Proline gave this site its character, above all one proline set between a glycine and another proline in a target loop. Such rings offer firm nonpolar surfaces and have no backbone NH to donate. The target was a cyclic nucleotide-binding domain-containing protein from Euzebya, possibly a single domain of it, and the binder was a 94-residue minibinder. Nothing was tested at the bench: all structures and effects on binding were computed.

Target sequence: MRDAITAPDDLRPSTCLRIGLTLDEALAPPVLPIPLDPSEVDVARRMFTIVSVTDGDRLAVPGPPSPRAFVIVSGRAVASRPGHRDLVISRGTTIGLRCMRQRRIQLRTVHALTDMQLLLIRCSAADQLDAALPRLATALDRCVDGACS

Starting binder: MKEEIEKLYEELKELLEKTKGEISPEAYDYLKSVFDKFVELTKKKDFSLEKIAKNPPDPKNSKDYDIYLEFWQKFYALYLKVEDEEDYKEVFKN

Structure prediction before any mutation:
């Protein structure tokens, strides 16, 4: 019903899809690189929100770090840089988080290729990651980042 | 700290002078506006990257892109050093 996985007619891109993941469902592998224990989940709920974007939306641009970063929950995006091969990215890839955390510029433009769900984290919360969620912070730093890897 | 700030400021100023007419006018005007707005707003210590760097254009070609990244590398380094400065009244004294 709410989690209607496609009936036979709904297996195609042009048909109605499920409503997507809740925040709690997204705060786990394979969206996050590691599982969180219950106390870590409680903290993460206060730091991340789940958001949706539409096919074609611009998620990152070259330049200074954005005040918002993302982890892809579902869908696909393209990260592009003139003179370089495009990188198609999907679930579990971060967008802008590494540059935000490392105080480095963003190198690529990132556009949504499909409708997407994302975990969103603001720079103020990201500044607290090492203190609040040290295991997750370390694991996220190893993820591919579409904007700055 | 002040020496590093002055160096980066002069490097950015020189970069902008060198690239006028070398990159697309839209890219140049945007980067110039970012630089000028940063200098103006630093005197008030009331600046943020979101206000200064609104609506960046996509680079149109590899040359615009390369200059865009060189500018941002230096500018962001400058921005961070100014943001950490304890005596903001002396940042752009002259």
């Amino acid at each position: 019903m709410r989690d209607a996985i496609t009936a036979p007619d709904d297996l195609r891109p042009s048909t109605c899809l499920r409503i997507g993941l809740t925040l709690d469902e997204a705060l786990a592998p394979p969206v996050l690189p590691i599982p969180l224990d219950p106390s870590e989940v409680d903290v993460a709920r206060r730091m991340f929100t789940i958001v949706s974007v539409t096919d074609g939306d611009r998620l990152a641009v070259p330049g200074p770090p954005s005040p918002r970063a993302f982890v892809i929950v579902s869908g696909r995006a393209v990260a592009s840089r003139p003179g370089h091969r495009d990188l198609v990215i999907s679930r579990g890839t971060t967008i802008g988080l590494r540059c935000m955390r490392q105080r480095r510029i963003q190198l690529r433009t990132v556009h949504a290729l499909t409708d997407m769900q994302l975990l969103l984290i603001r720079c103020s919360a990201a500044d607290q990651l090492d203190a609040a969620l040290p295991r997750l912070a370390t694991a996220l730093d190893r993820c591919v980042d579409g904007a700055c890897s | 700290m002040k020496e590093e700030i002055e160096k980066l400021y002069e490097e950015l100023k020189e970069l902008l002078e060198k690239t006028k007419g070398e990159i697309s006018p839209e890219a140049y005007d945007y980067l110039k506006s970012v630089f000028d707005k940063f200098v103006e707003l630093t005197k008030k210590k009331d600046f943020s990257l979101e206000k200064i760097a609104k609506n960046p254009p996509d680079p149109k070609n590899s040359k615009d892109y390369d200059i865009y990244l060189e500018f941002w590398q230096k500018f962001y380094a400058l921005y961070l050093k100014v943001e950490d400065e304890e005596d903001y009244k002396e940042v752009f004294k002259n």

That proline was Pro64. The binder met its loop, and neighbouring loops around target Arg81 and Ile105, using helix 3 and the preceding loop. Each trial altered the template, meaning the best design so far, and was compared with it. Substitutions always refer to the binder.

## Trial 1: Leu49

The substitution p.Leu49Asn replaced a loop leucine that rested against target Pro64. Predicted affinity was far lower, and the template was kept. The model could not place the variant reliably, plausibly because a polar amide is a poor cover for a proline ring.

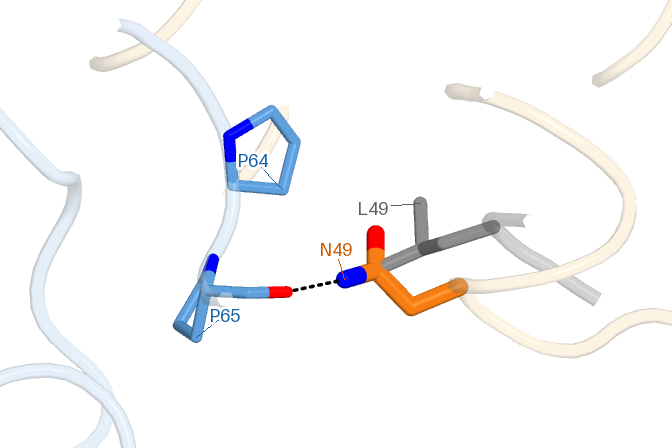
The p.Leu49Asn site near target Pro64 and Pro65, with the old side chain gray, the new one orange and target residues blue. Only one of the repeated predictions is pictured each time, with dashes for its possible hydrogen bonds; a bond that most other predictions lack is treated as absent in the text.

## Trial 2: Trp72 and Tyr76

In helix 3, p.Trp72Ile/p.Tyr76Ile removed two aromatics. Trp72 had touched target Gly63, Pro64 and Ile105, while Tyr76 had touched Pro65, Arg103, Arg104 and Ile105. The variant was expected to be a much weaker binder and was dropped. No trustworthy complex emerged. Isoleucine probably could not span the two target loops, though neither substitution could be blamed individually.

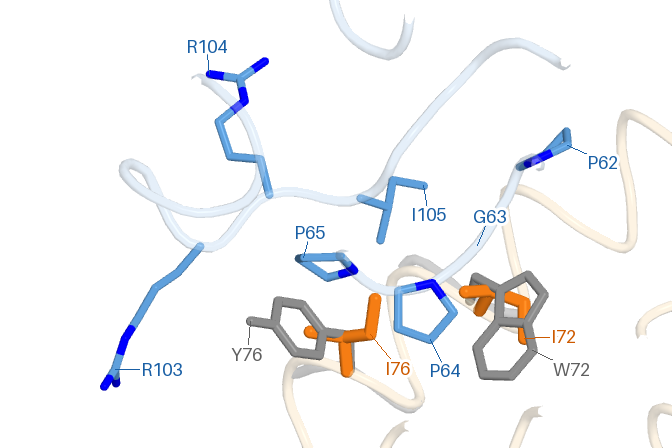
The p.Trp72Ile/p.Tyr76Ile variant laid onto the earlier pose, beside target Pro62 to Pro65 and Arg103 to Ile105.

## Trial 3: Tyr76

With p.Tyr76Trp, a larger ring replaced the tyrosine lying between target Pro65 and the Arg103 to Ile105 stretch. This was predicted to be about neutral, so tyrosine stayed. Tryptophan exchanged the contact with target Arg104 for one with Pro64 and hydrogen-bonded to the Arg103 backbone, while binder Gln73 reached target Ile105. Either aromatic apparently filled the space adequately.

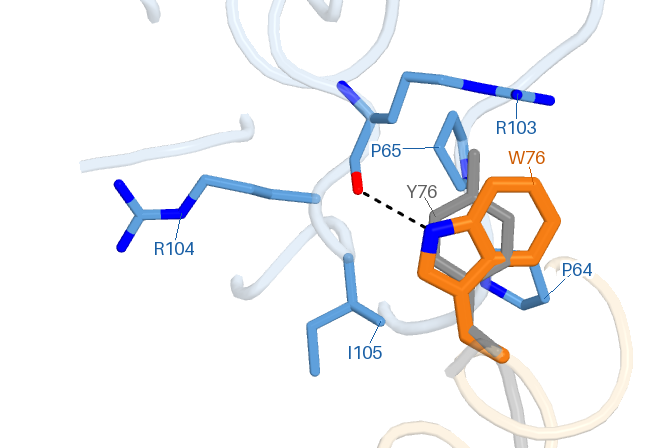
The p.Tyr76Trp site with target Pro64, Pro65, Arg103, Arg104 and Ile105.

## Trial 4: Tyr76

Next, p.Tyr76Gln put a flexible amide in place of the same bridging tyrosine. By the model, the variant was far less likely to bind, and it was discarded. Its position on the target was uncertain. Together with the tryptophan result, this suggested that a broad ring mattered more here than hydrogen-bonding ability.

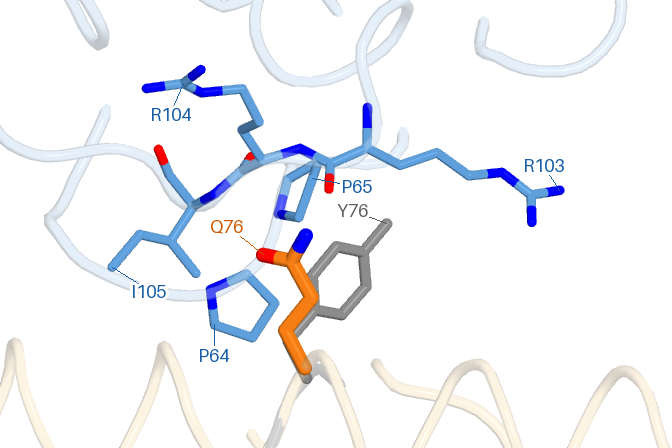
The p.Tyr76Gln variant laid onto the earlier pose, near target Pro64, Pro65 and Arg103 to Ile105.

## Trial 5: Glu83

The substitution p.Glu83Lys reversed the charge of a helix 3 residue that had no lasting contact with the target. It was predicted to be deleterious and was not retained. Lysine made no lasting contact either, although longer-range repulsion from this arginine-rich site was a possible cause.

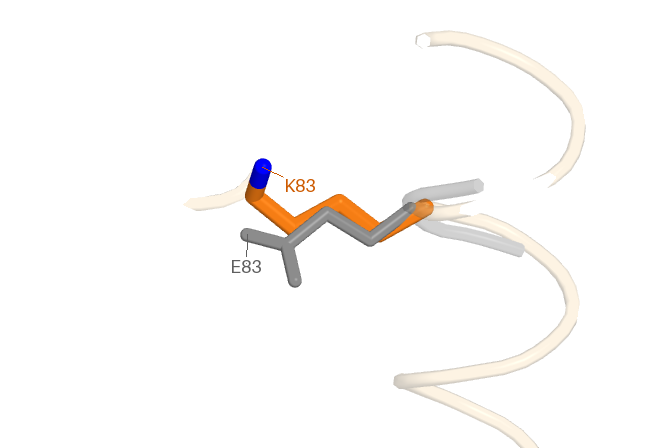
The p.Glu83Lys site, with the old binder laid onto the new pose and no target residue close enough to draw.

## Trial 6: Glu50 and Leu80

In p.Glu50Asp/p.Leu80Phe, a loop glutamate touching target Pro67 was shortened, and a helix 3 leucine touching target Arg103 was enlarged. Predicted affinity fell sharply, leaving the template unchanged. The model found no dependable binding arrangement. Lost reach at position 50, crowding at position 80, or both might have been responsible.

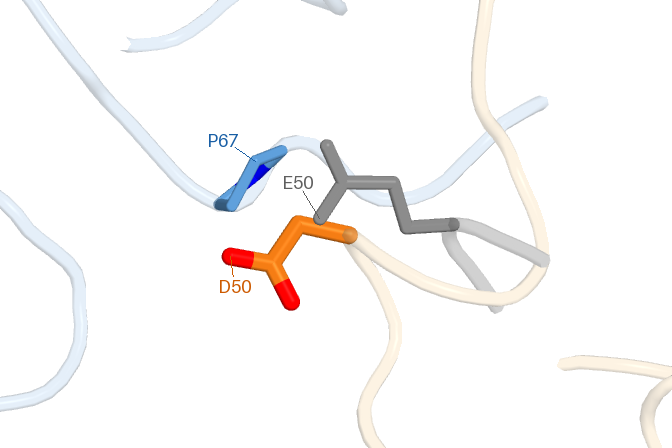
The p.Glu50Asp site beside target Pro67.

## Trial 7: Tyr68

The substitution p.Tyr68Leu took away a helix 3 ring that leaned on target Pro62. The variant was expected to be a stronger binder and became the template. Leucine had no persistent target contact; binder Gln73 gained one with target Ile105, and binder Pro56 lost its backbone hydrogen bond to target Arg58. A smaller side chain may have let the surrounding interface settle better.

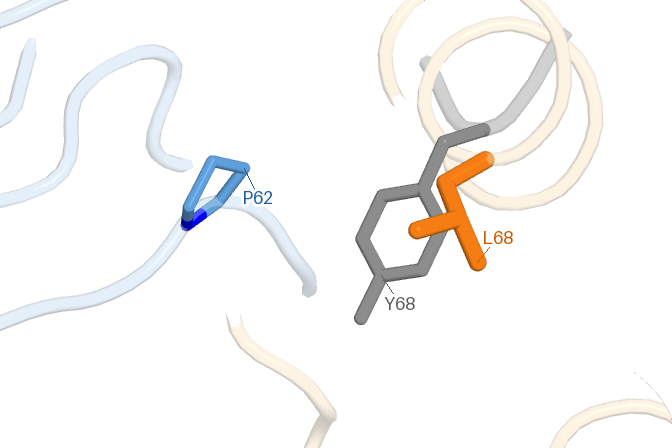
The p.Tyr68Leu site beside target Pro62.

## Trial 8: Asp84

In helix 3, p.Asp84Glu lengthened an acidic residue that only grazed target Arg103. Predicted affinity was higher, and the substitution was carried forward. Glutamate formed no regular target contact, so the interface did not explain the gain. Its greater preference for helices might have helped.

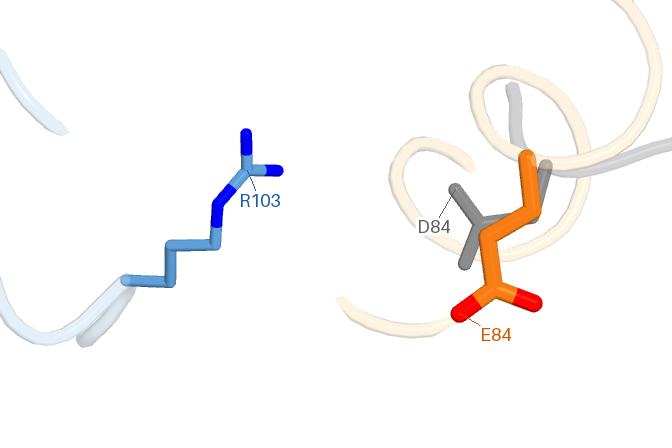
The p.Asp84Glu site near target Arg103.

## Trial 9: Ser62 and Leu69

Both substitutions in p.Ser62Val/p.Leu69Ile lay in helix 3. Ser62 had brushed target Pro82 and Gly83, and Leu69 had lain against target Ile105 and Leu107. The pair was predicted to be beneficial and joined the template. Valine now sat against target Pro82, while isoleucine kept leucine's partners. A closer nonpolar fit was a reasonable explanation, but neither substitution was tried alone.

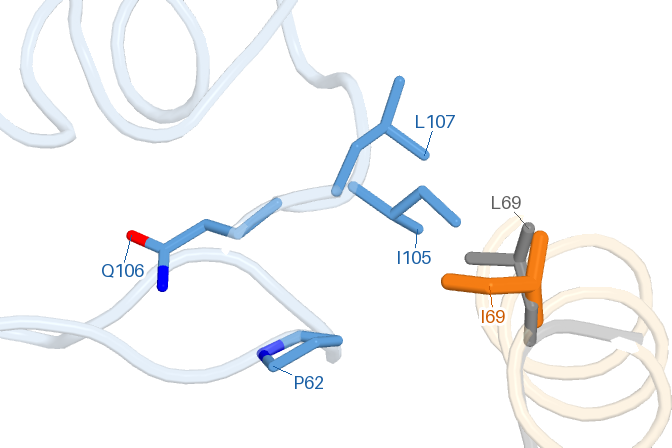
The p.Leu69Ile site with target Pro62, Ile105, Gln106 and Leu107.

## Trial 10: Pro59

The substitution p.Pro59Ile replaced a loop proline in marginal contact with target Pro82. The model made this variant less likely to bind, so proline remained. Isoleucine was equally marginal. Some contacts appeared, including a salt bridge from binder Asp66 to target Arg81, but binder Asp58 lost its salt bridge to target Arg58, its contact with Val61 and its hydrogen bond to Thr109. Proline's rigidity had probably helped position that neighbouring aspartate.

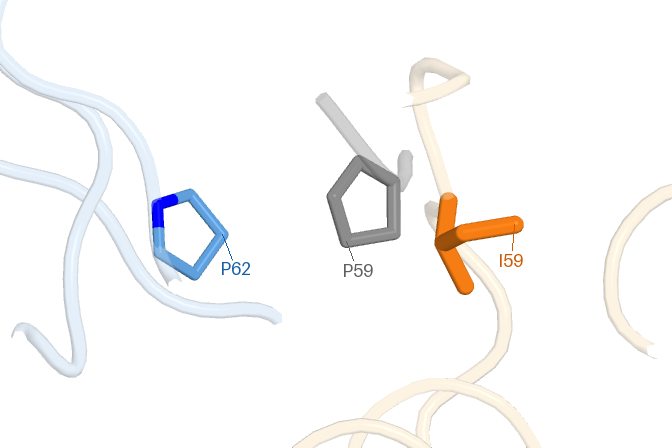
The p.Pro59Ile site near target Pro62.

## Trial 11: Gln73

With p.Gln73Met, a helix 3 glutamine touching target Ile105 became nonpolar. Predicted affinity was much lower, and the variant was set aside. Methionine still touched the same isoleucine, so the contacts left the loss unexplained.

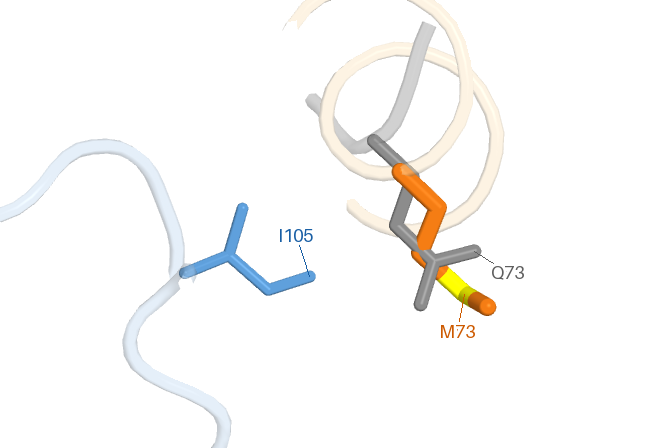
The p.Gln73Met site beside target Ile105.

## Trial 12: Leu68

The substitution p.Leu68Tyr restored the original ring in place of a leucine that stood clear of the target. It was predicted to be strongly deleterious, and leucine stayed. Tyrosine only skimmed target Pro62, while binder Asp58 lost its links to target Arg58, Val61 and Thr109. In keeping with trial 7, the ring seemed to hinder the fit nearby.

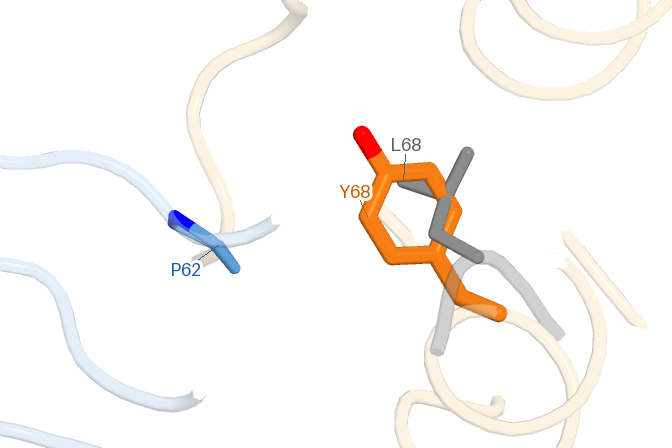
The p.Leu68Tyr site beside target Pro62.

## Trial 13: Tyr65

In helix 3, p.Tyr65Ala cut back a tyrosine nestled among target Pro62, Arg81, Pro82 and Leu107, where it hydrogen-bonded to Arg81 and the Leu107 backbone. A far weaker binder was expected, and the template stood. Alanine retained only target Pro82. Binder Asp58 and Phe75 also lost contacts, though Asp66 and Tyr76 gained some. Removing both ring and hydroxyl probably emptied a space that needed filling.

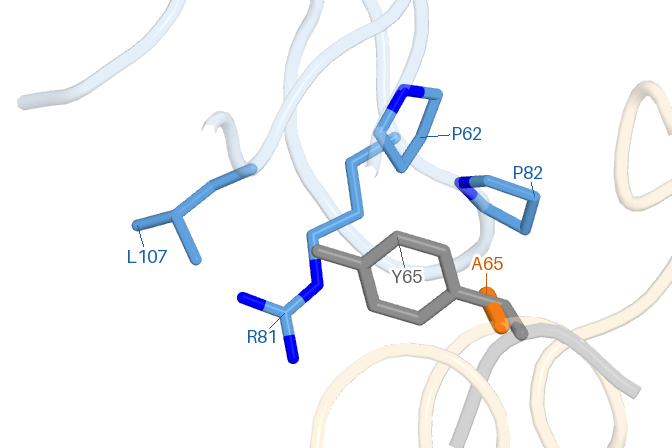
The p.Tyr65Ala site with target Pro62, Arg81, Pro82 and Leu107.

## Trial 14: Ala53

The substitution p.Ala53Lys extended a small loop residue that lightly touched target Pro64. By the model, binding became much less likely, so alanine was kept. Lysine lay against that proline and hydrogen-bonded to its backbone, and binder Tyr76 reached it too. However, binder Asp58 parted from target Arg58 and Val61, and binder Tyr65 lost its hydrogen bond to target Arg81. Accommodating lysine may have displaced more valuable interactions.

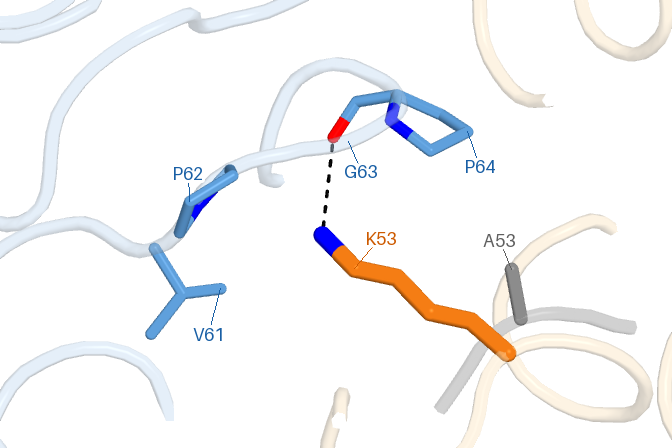
The p.Ala53Lys site beside target Val61, Pro62, Gly63 and Pro64.

## Trial 15: Glu83

With p.Glu83Phe, an aromatic ring replaced the helix 3 glutamate that stayed apart from the target. Predicted affinity dropped steeply, and the substitution was rejected. Phenylalanine found no target partner. Binder Pro59 gained contact with target Pro82, but binder Asp58 slipped off target Val61 and Thr109, and binder Tyr65 off target Pro62. Both replacements at position 83 removed a negative charge, which may have mattered from a distance.

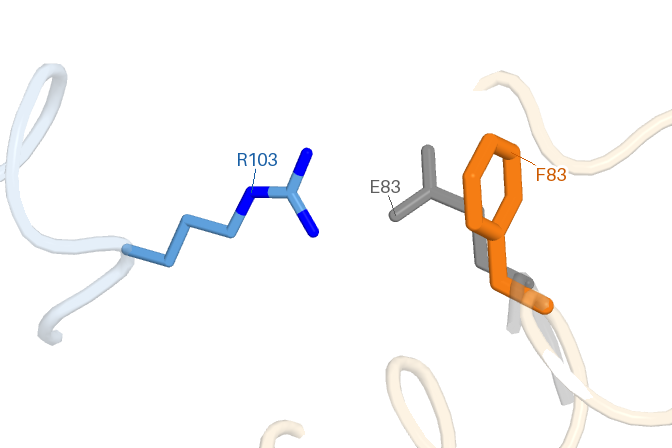
The p.Glu83Phe site near target Arg103.

## Trial 16: Glu22 and Ser48

The pair p.Glu22Lys/p.Ser48Pro altered two loop residues, neither in sustained contact with the target. Predicted affinity was essentially unchanged, and the template was retained. The new residues also stayed off the interface, which probably explained the tolerance.

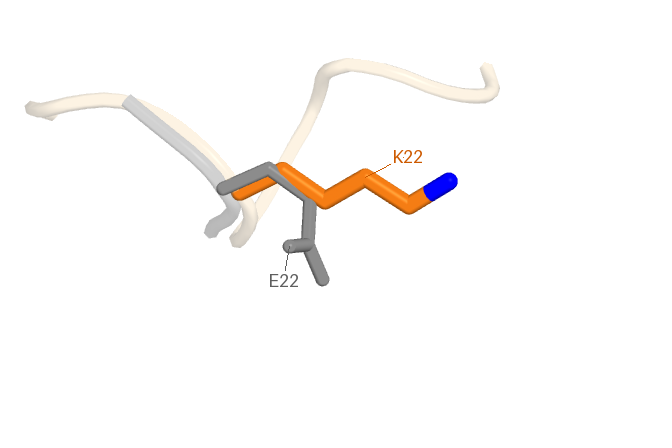
The p.Glu22Lys site, with no target residue close enough to draw.

## The final design

The best design came from trial 9 and carried p.Ser62Val/p.Tyr68Leu/p.Leu69Ile/p.Asp84Glu. Its predicted affinity was far higher than that of the starting binder, and its interface was modelled with confidence.

Final binder: MKEEIEKLYEELKELLEKTKGEISPEAYDYLKSVFDKFVELTKKKDFSLEKIAKNPPDPKNVKDYDILIEFWQKFYALYLKVEEEEDYKEVFKN

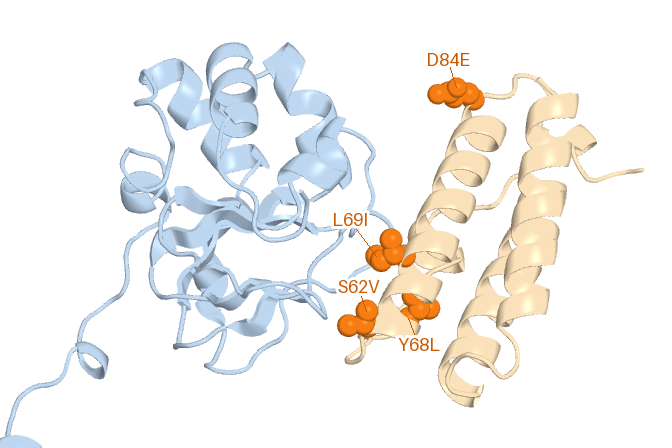
The whole final complex, with the target pale blue, the binder pale orange and side chains that differ from the start as orange spheres.

The predictions favored aromatic and nonpolar cover for the target's loops. On the binder, this meant tyrosine at 65, hydrogen-bonding to target Arg81 and Leu107; tyrosine or tryptophan at 76, between target Pro65 and Ile105; and leucine at 49, against target Pro64. Binder Trp72, Val62 and Ile69 also belonged to the preferred surface, although each was tested only in a pair. Binder Asp58 was never substituted, but several variants predicted to be weaker lost some of its contacts with target Arg58, Val61 and Thr109.

Around that core, the predictions favored binder Ala53, Pro59, Leu68, Gln73, Glu83 and Glu84. They argued against amides at 49 or 76, shrinking Tyr65, tyrosine at 68, lysine at 53, methionine at 73 and removing the acid at 83. New contacts were not enough when established ones were lost in exchange.